Interviewer: The starting design is a nanobody against a bacterial DUF1653 domain-containing protein.

The target sequence is: MTDVHPGRYRHFKGNDYEVILVARDTETEQPVVVYQALYGERGHWVRSLADFTARVSRDGYDGPRFVRMD

The nanobody sequence is: EVQLLESGGGEVQPGGSLRLSCAASGFTFSSNPMSWYRQAPGKQREWVSTIFYDGVTNYAESVKGRFTISRDNAKNTLYLQMSSLRAEDTAVYYCATYLPENPNLPGDNAEEYWGQGTLVTVKP

In silico complex, binder last:
């Protein structure tokens, strides 16, 4: 289980994000990562901590979904 | 329409060098990551290297120190300089990119595009 800290992250497909904080979902009580896209309309998103920190094995890529950039 | 066309493959002796090129069109080349993948006969496709829009590069451990990825945004061309080639580098090499299908959605939804490949054969 990997802790996620605020800062810049790069998705393995090349887009960059700013992680703002980790919160807890009121319905599931599981942690979620709150982050903002650094492209397009710069929207705010949430994703479960488990999905954010997951390793991806897909189409020949095998590695982290997000990599801390700073 | 996105088009990716690889070239530069051929036969080389062990220890030799080749430079692969990938001509790209149909998208904003300079704003998107570009990757090389390879597939040896009977094997699964494997990631080789990525260059991101800001020039950051990453390499698979098996090629680190021997291969150099680069891009020329003015020519919309991706390169892979391969040196110290080994028999296990024999494969069809593909260039690839990831374009967002919807720029408002997180990056998992990026559409993947692939070229037709160029064959590199390193003689035993």
């Amino acid at each position: 289980m990997t802790d996620v800290h605020p800062g810049r992250y790069r998705h393995f497909k090349g887009n960059d994000y700013e992680v703002i904080l980790v919160a807890r979902d009121t319905e599931t009580e599981q942690p979620v990562v709150v982050y903002q896209a650094l492209y397009g309309e710069r929207g705010h998103w949430v994703r479960s901590l488990a999905d954010f920190t997951a390793r991806v094995s897909r189409d020949g890529y095998d590695g982290p979904r997000f990599v801390r950039m700073d | 329409e996105v088009q990716l066309l690889e070239s530069g493959g051929g036969e080389v002796q062990p220890g030799g060098s080749l430079r692969l090129s990938c001509a790209a069109s149909g998208f904003t080349f300079s704003s998107n990551p570009m990757s090389w993948y390879r597939q040896a006969p009977g094997k699964q496709r494997e990631w080789v290297s990525t260059i991101f829009y800001d020039g950051v590069t990453n390499y698979a451990e098996s090629v680190k120190g021997r291969f150099t990825i680069s891009r020329d945004n003015a020519k919309n061309t991706l390169y892979l300089q391969m040196s110290s080639l080994r028999a296990e580098d024999t494969a069809v090499y593909y260039c690839a990119t990831y374009l967002p299908e919807n720029p408002n959605l997180p990056g998992d939804n990026a559409e993947e595009y692939w070229g037709q490949g160029t064959l590199v054969t390193v003689k035993p």

How does it sit?

Designer: Every structure and binding outcome here is computed from a model of the interface, not measured. Numbering runs sequentially along each chain, not by an antibody scheme.

In the binder's CDR3, D108 forms salt bridges with target R47 and R65 and hydrogen bonds with H11 and K13, while binder residues 104 to 107 lie along target Y17, Y39, E41 and W45. CDR2 meets target R10, G14 and D16, and framework residues Y37 and W47 meet target G60.

Interviewer: Can D108F in the binder be regarded as beneficial?

Designer: No, it is predicted to be detrimental. Phenylalanine cannot pair with the two target arginines as aspartate does, and the binder has no reliable placement.

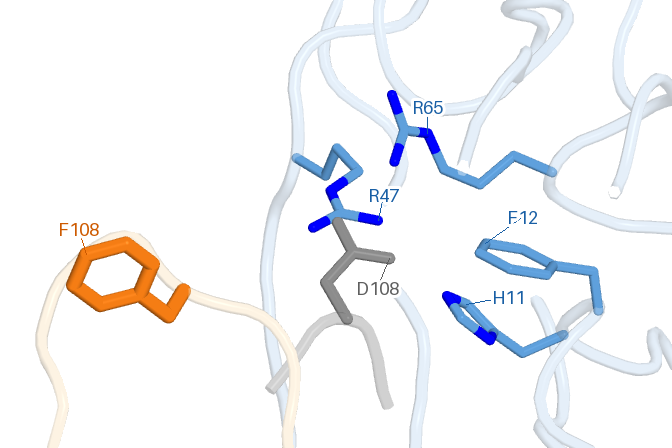
D108F is overlaid on the earlier pose near target H11, R47 and R65, with the old side chain gray, the new orange and target residues blue. Throughout, dashed lines are the polar contacts of just the one model drawn; the description keeps to bonds found in a majority of the models.

Interviewer: How do Y98R and E112D together alter the interaction?

Designer: The predicted interaction is diminished. In CDR3, Y98 rests against target K13, and E112 pairs with target K13 and R58. Arginine may repel that lysine and aspartate may fall short, but the pose is uncertain and neither substitution is isolated.

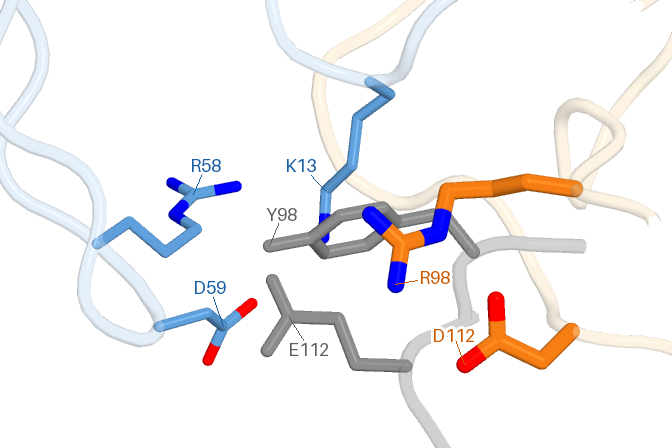
Y98R and E112D are shown with target K13, R58 and D59.

Interviewer: Which way does predicted affinity move with D108Q?

Designer: Downward, with no dependable pose. Glutamine can hydrogen bond but is neutral, which suggests that polarity alone does not satisfy target R47 and R65.

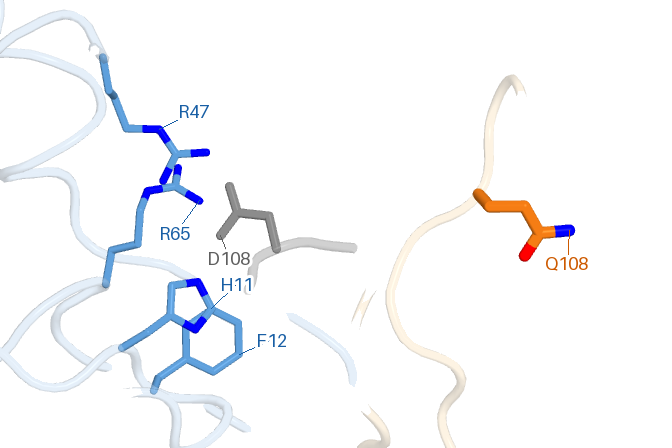
D108Q is overlaid on the earlier pose near target H11, R47 and R65.

Interviewer: How would you describe the impact of N32Y with Y53H?

Designer: Negative, the model suggests. N32 in CDR1 has no steady contact, while Y53 in CDR2 hydrogen bonds to target D16. Added bulk or a lost bond could be responsible, but the variant's placement is too uncertain to tell.

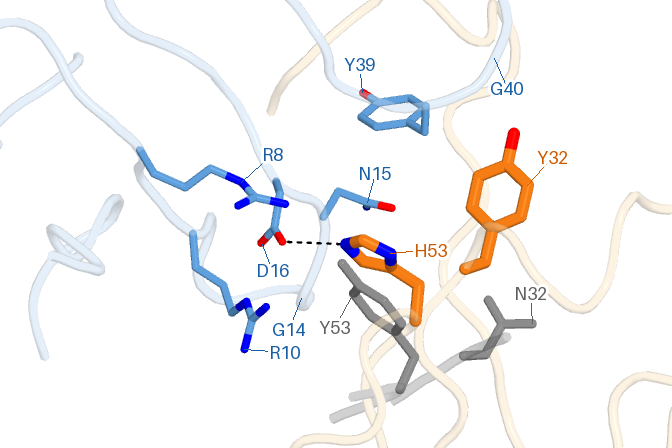
N32Y and Y53H are shown with target G14, N15, D16 and Y39.

Interviewer: Does Y98I with G107N help engage the target?

Designer: No, the pair is predicted to hurt, leaving the pose unresolved. Isoleucine replaces the ring lying against target K13, and asparagine adds bulk where the binder's backbone bonds to target Y17. Either might disturb CDR3.

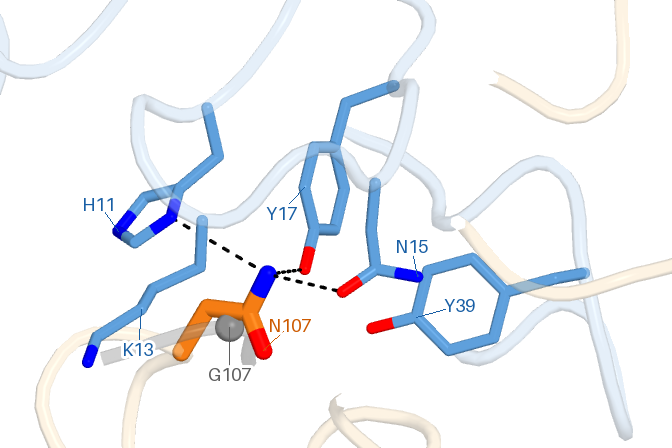
G107N is shown with target H11, N15, Y17 and Y39.

Interviewer: What does Y53N do to the interaction?

Designer: It weakens it in the model. Asparagine may be too short to reach target D16 as tyrosine does, though there is no trustworthy pose to confirm that.

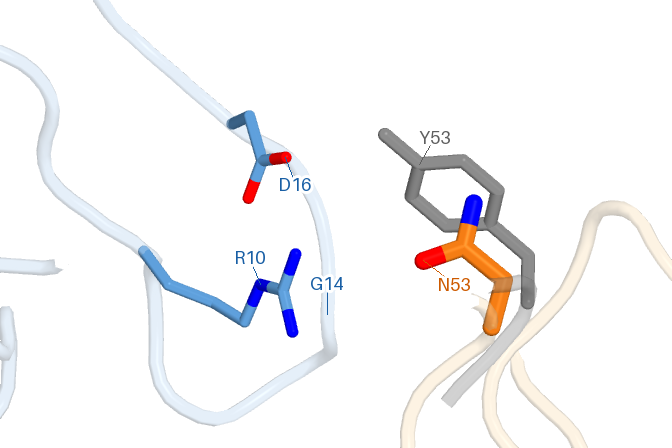
Y53N is shown with target R10, G14 and D16.

Interviewer: Where does computed affinity go with F52Y?

Designer: Down. F52 in CDR2 lies against target R10 and G14, where an added hydroxyl may lack room or a partner. The new contacts cannot be assigned reliably.

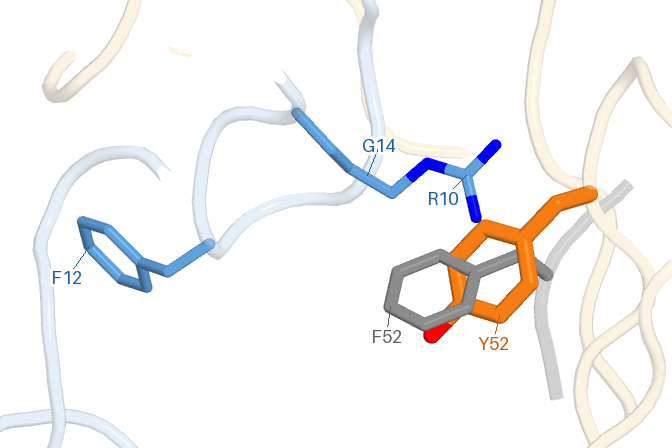
F52Y is shown with target R10, F12 and G14.

Interviewer: What is the impact of P106W with G107R?

Designer: Negative, by prediction, so the starting design remains the incumbent. Binder P106 leans on target W45, and G107 bonds to target Y17. Two large side chains may crowd this stretch of CDR3, and no clear pose emerges.

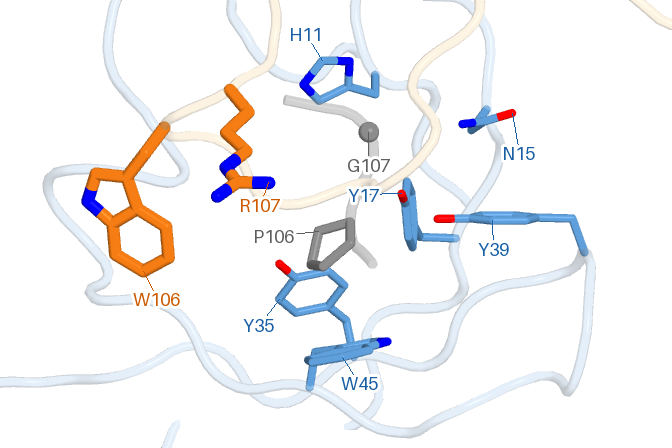
P106W and G107R are overlaid on the earlier pose near target Y17, Y39 and W45.

Interviewer: Can P33A with P100L be regarded as beneficial?

Designer: Yes, the predicted gain is large, and both enter the incumbent. In CDR3, P100 has no steady contact, whereas L100 sets its hydrophobic side chain against target Y39. Binder G107 gains a backbone hydrogen bond to that tyrosine, though A110 stops packing against target K13. Position 33 in CDR1 only grazes target K13 and G14 either way. The contacts point toward leucine, but replacing either proline could relax a loop, so the credit stays with the pair.

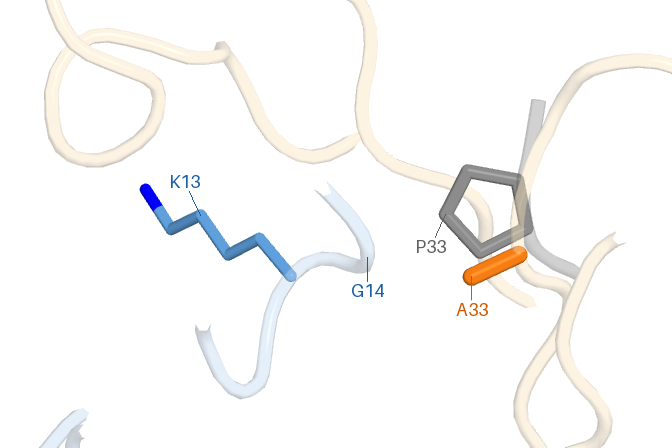
P33A is shown with target K13 and G14.

Interviewer: How does E112K alter the interaction?

Designer: The modelled interaction is diminished. Binder E112 sits against the like-charged target D59, and lysine hydrogen bonds to that residue's backbone, which looks attractive. Binder Y98 also gains contact with target F12. However, binder D108 loses its salt bridge to target R65, which may outweigh both gains.

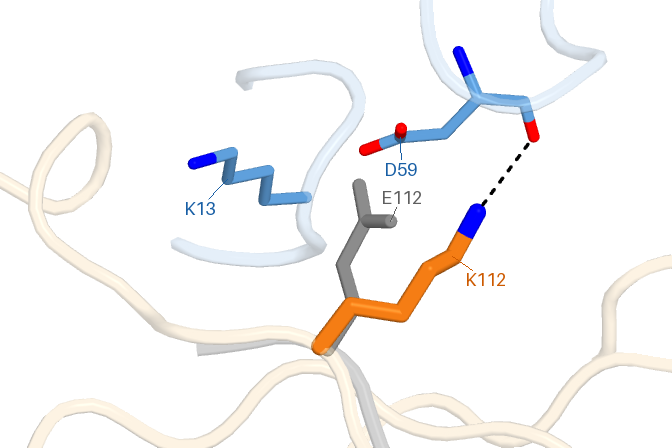
E112K is shown with target K13 and D59.

Interviewer: Which way does predicted affinity move with D108Q and E112W?

Designer: Sharply downward, with no credible placement. Glutamine removes the charge facing target R47 and R65, while tryptophan puts bulk beside target D59. D108Q is unfavorable alone in the earlier trial, but tryptophan's share is unknown.

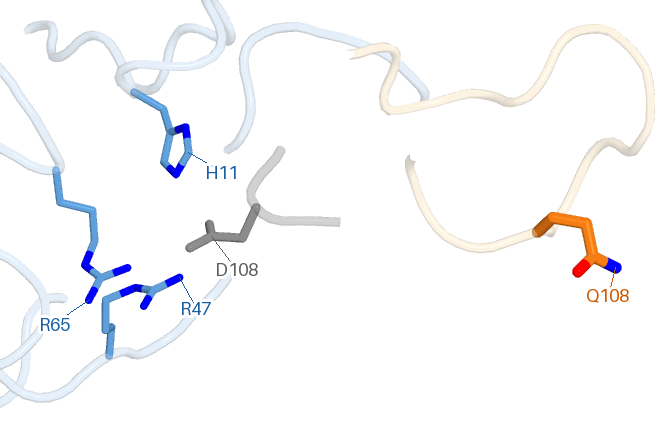
D108Q is overlaid on the earlier pose near target H11, R47 and R65.

Interviewer: How would you describe the impact of P103D?

Designer: Most likely negligible, by prediction, so the incumbent keeps proline. This CDR3 residue only brushes target Y39 and G40. Aspartate does the same and skims target E41, without forming a firm contact.

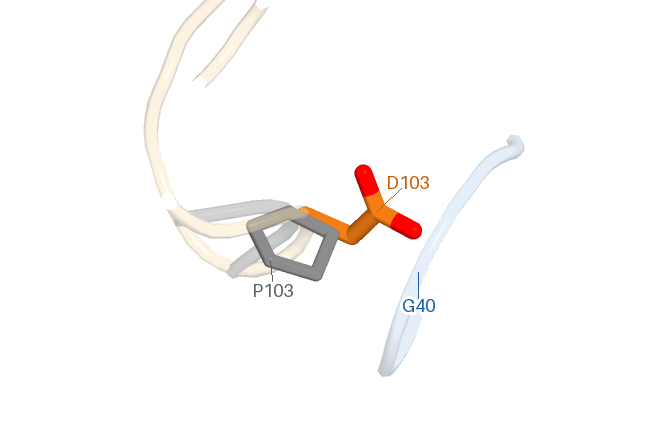
P103D is shown with target G40.

Interviewer: Is D54Y beneficial for engagement?

Designer: No, it is predicted to be strongly detrimental. D54 in CDR2 forms a salt bridge with target R10, which a bulky, neutral tyrosine cannot replace. The pose becomes uncertain, suggesting that this charge pair helps position CDR2.

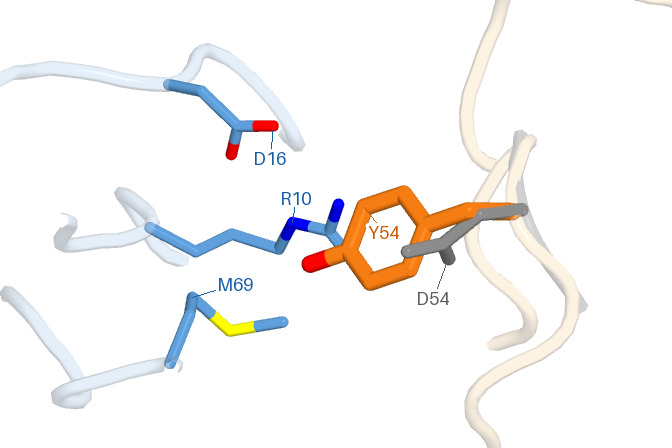
D54Y is overlaid on the earlier pose near target R10, D16 and M69.

Interviewer: How do L100F and P103F change the interaction?

Designer: They weaken it in the model. Binder F100 reaches target K13 and N15 as well as Y39, F103 meets target E41, and binder P106 and D108 add contacts. But binder N104 loses its packing and hydrogen bond with target E41, and L105 loses its backbone bond to target Y39. The rings may gain their packing by displacing the loop from those bonds.

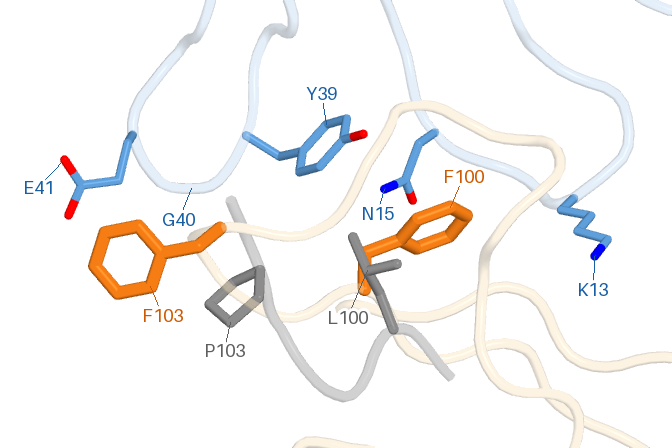
L100F and P103F are shown with target K13, N15, Y39 and E41.

Interviewer: Where does computed affinity go with G107A?

Designer: Upward, and alanine joins the incumbent. It keeps glycine's backbone hydrogen bonds to target Y17 and Y39 and adds packing against target H11, N15 and Y17. Its methyl group probably fills a small hollow. That would also fit the losses with the larger asparagine and arginine, although both come with other substitutions.

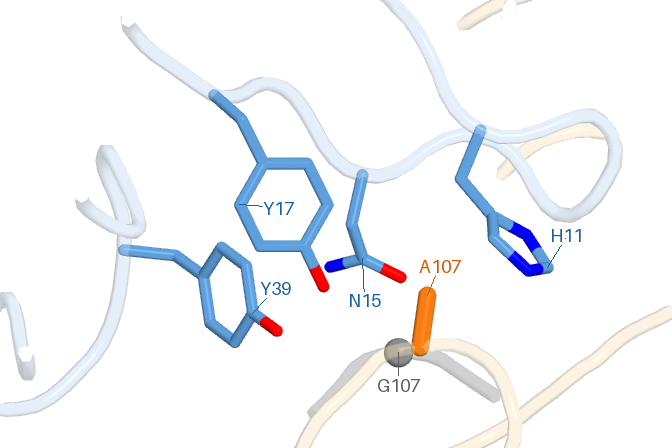
G107A is shown with target H11, N15, Y17 and Y39.

Interviewer: What is the impact of E112P?

Designer: Positive, the model suggests, and it is carried forward. Proline removes the negative charge beside target D59 and hardly touches it. Binder Y98 now hydrogen bonds to D59 and meets target F12, while binder Y53 settles against target D16. Since lysine also removes the repulsion yet fares worse, proline's compactness, neutrality or rigidity probably matters too.

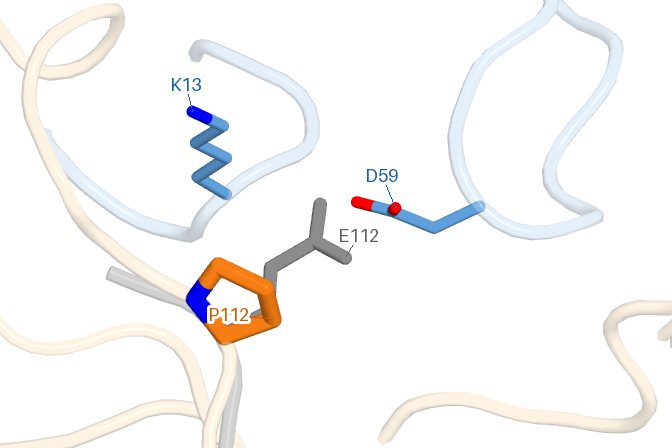
E112P is shown with target K13 and D59.

Interviewer: Can D108A be regarded as beneficial?

Designer: No, the predicted loss is large. Alanine keeps the backbone bond to target K13 but gives up the contacts with target H11 and both salt bridges, and binder Y98 leaves target F12. The carboxylate thus appears to supply most of this position's value.

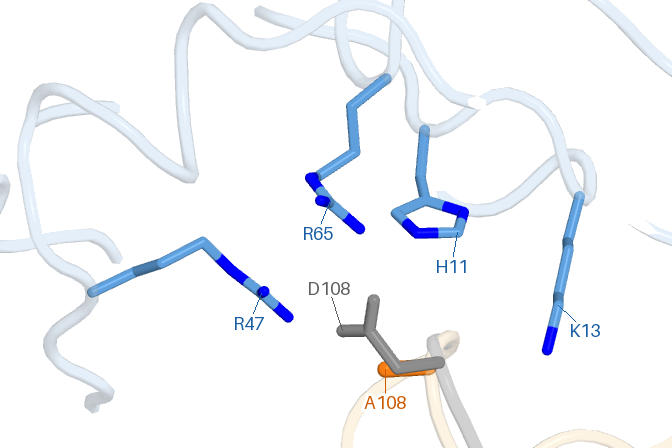
D108A is shown with target H11, K13, R47 and R65.

Interviewer: How do Y98W and P112R alter the interaction?

Designer: The predicted interaction is diminished. Tryptophan still lies against target F12 and K13 but lacks tyrosine's hydrogen bond to D59, and arginine finds no steady partner. Binder framework residues W47 and W114 also lose their packing against target Y61 and D59, respectively. Either substitution could be responsible.

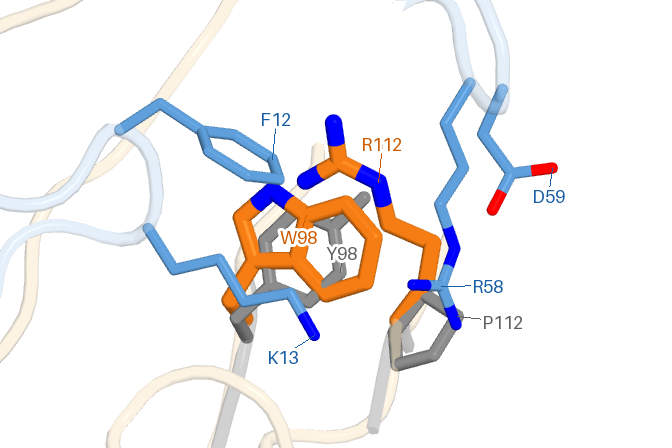
Y98W and P112R are shown with target F12, K13, R58 and D59.

Interviewer: Which design comes out best overall?

Designer: The one carrying P33A, P100L, G107A and E112P. It is predicted to bind far better than the start, with a confidently modelled interface.

Its sequence is: EVQLLESGGGEVQPGGSLRLSCAASGFTFSSNAMSWYRQAPGKQREWVSTIFYDGVTNYAESVKGRFTISRDNAKNTLYLQMSSLRAEDTAVYYCATYLLENPNLPADNAEPYWGQGTLVTVKP

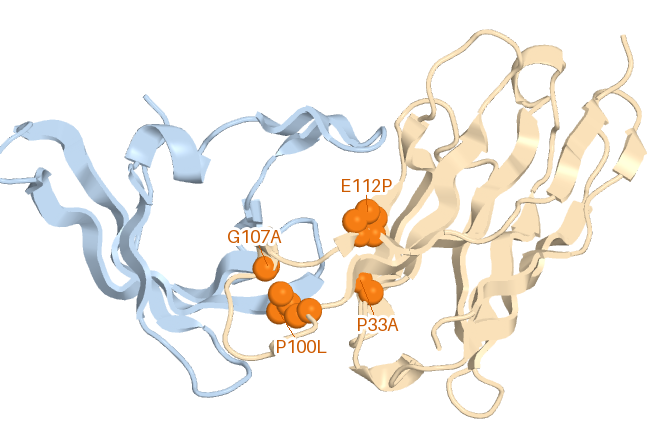
The final complex shows the target in pale blue, the binder in pale orange and the substituted side chains as orange spheres.

Interviewer: What does this target want from a binder?

Designer: The predictions favor two acidic anchors on the binder: D108 facing target H11, R47 and R65, and D54 facing target R10. Around them they favor aromatics, with F52 against target R10 and G14, and Y53 and Y98 hydrogen bonding to target D16 and D59.

Elsewhere in CDR3 they favor modest nonpolar side chains: leucine at 100 against target Y39, introduced together with alanine at 33 in CDR1; alanine at 107 beside target H11, N15 and Y17; and proline rather than a charged residue at 112. They disfavor neutralizing either anchor, or adding bulk that gains contact at the expense of the loop's hydrogen bonds to target Y39 and E41.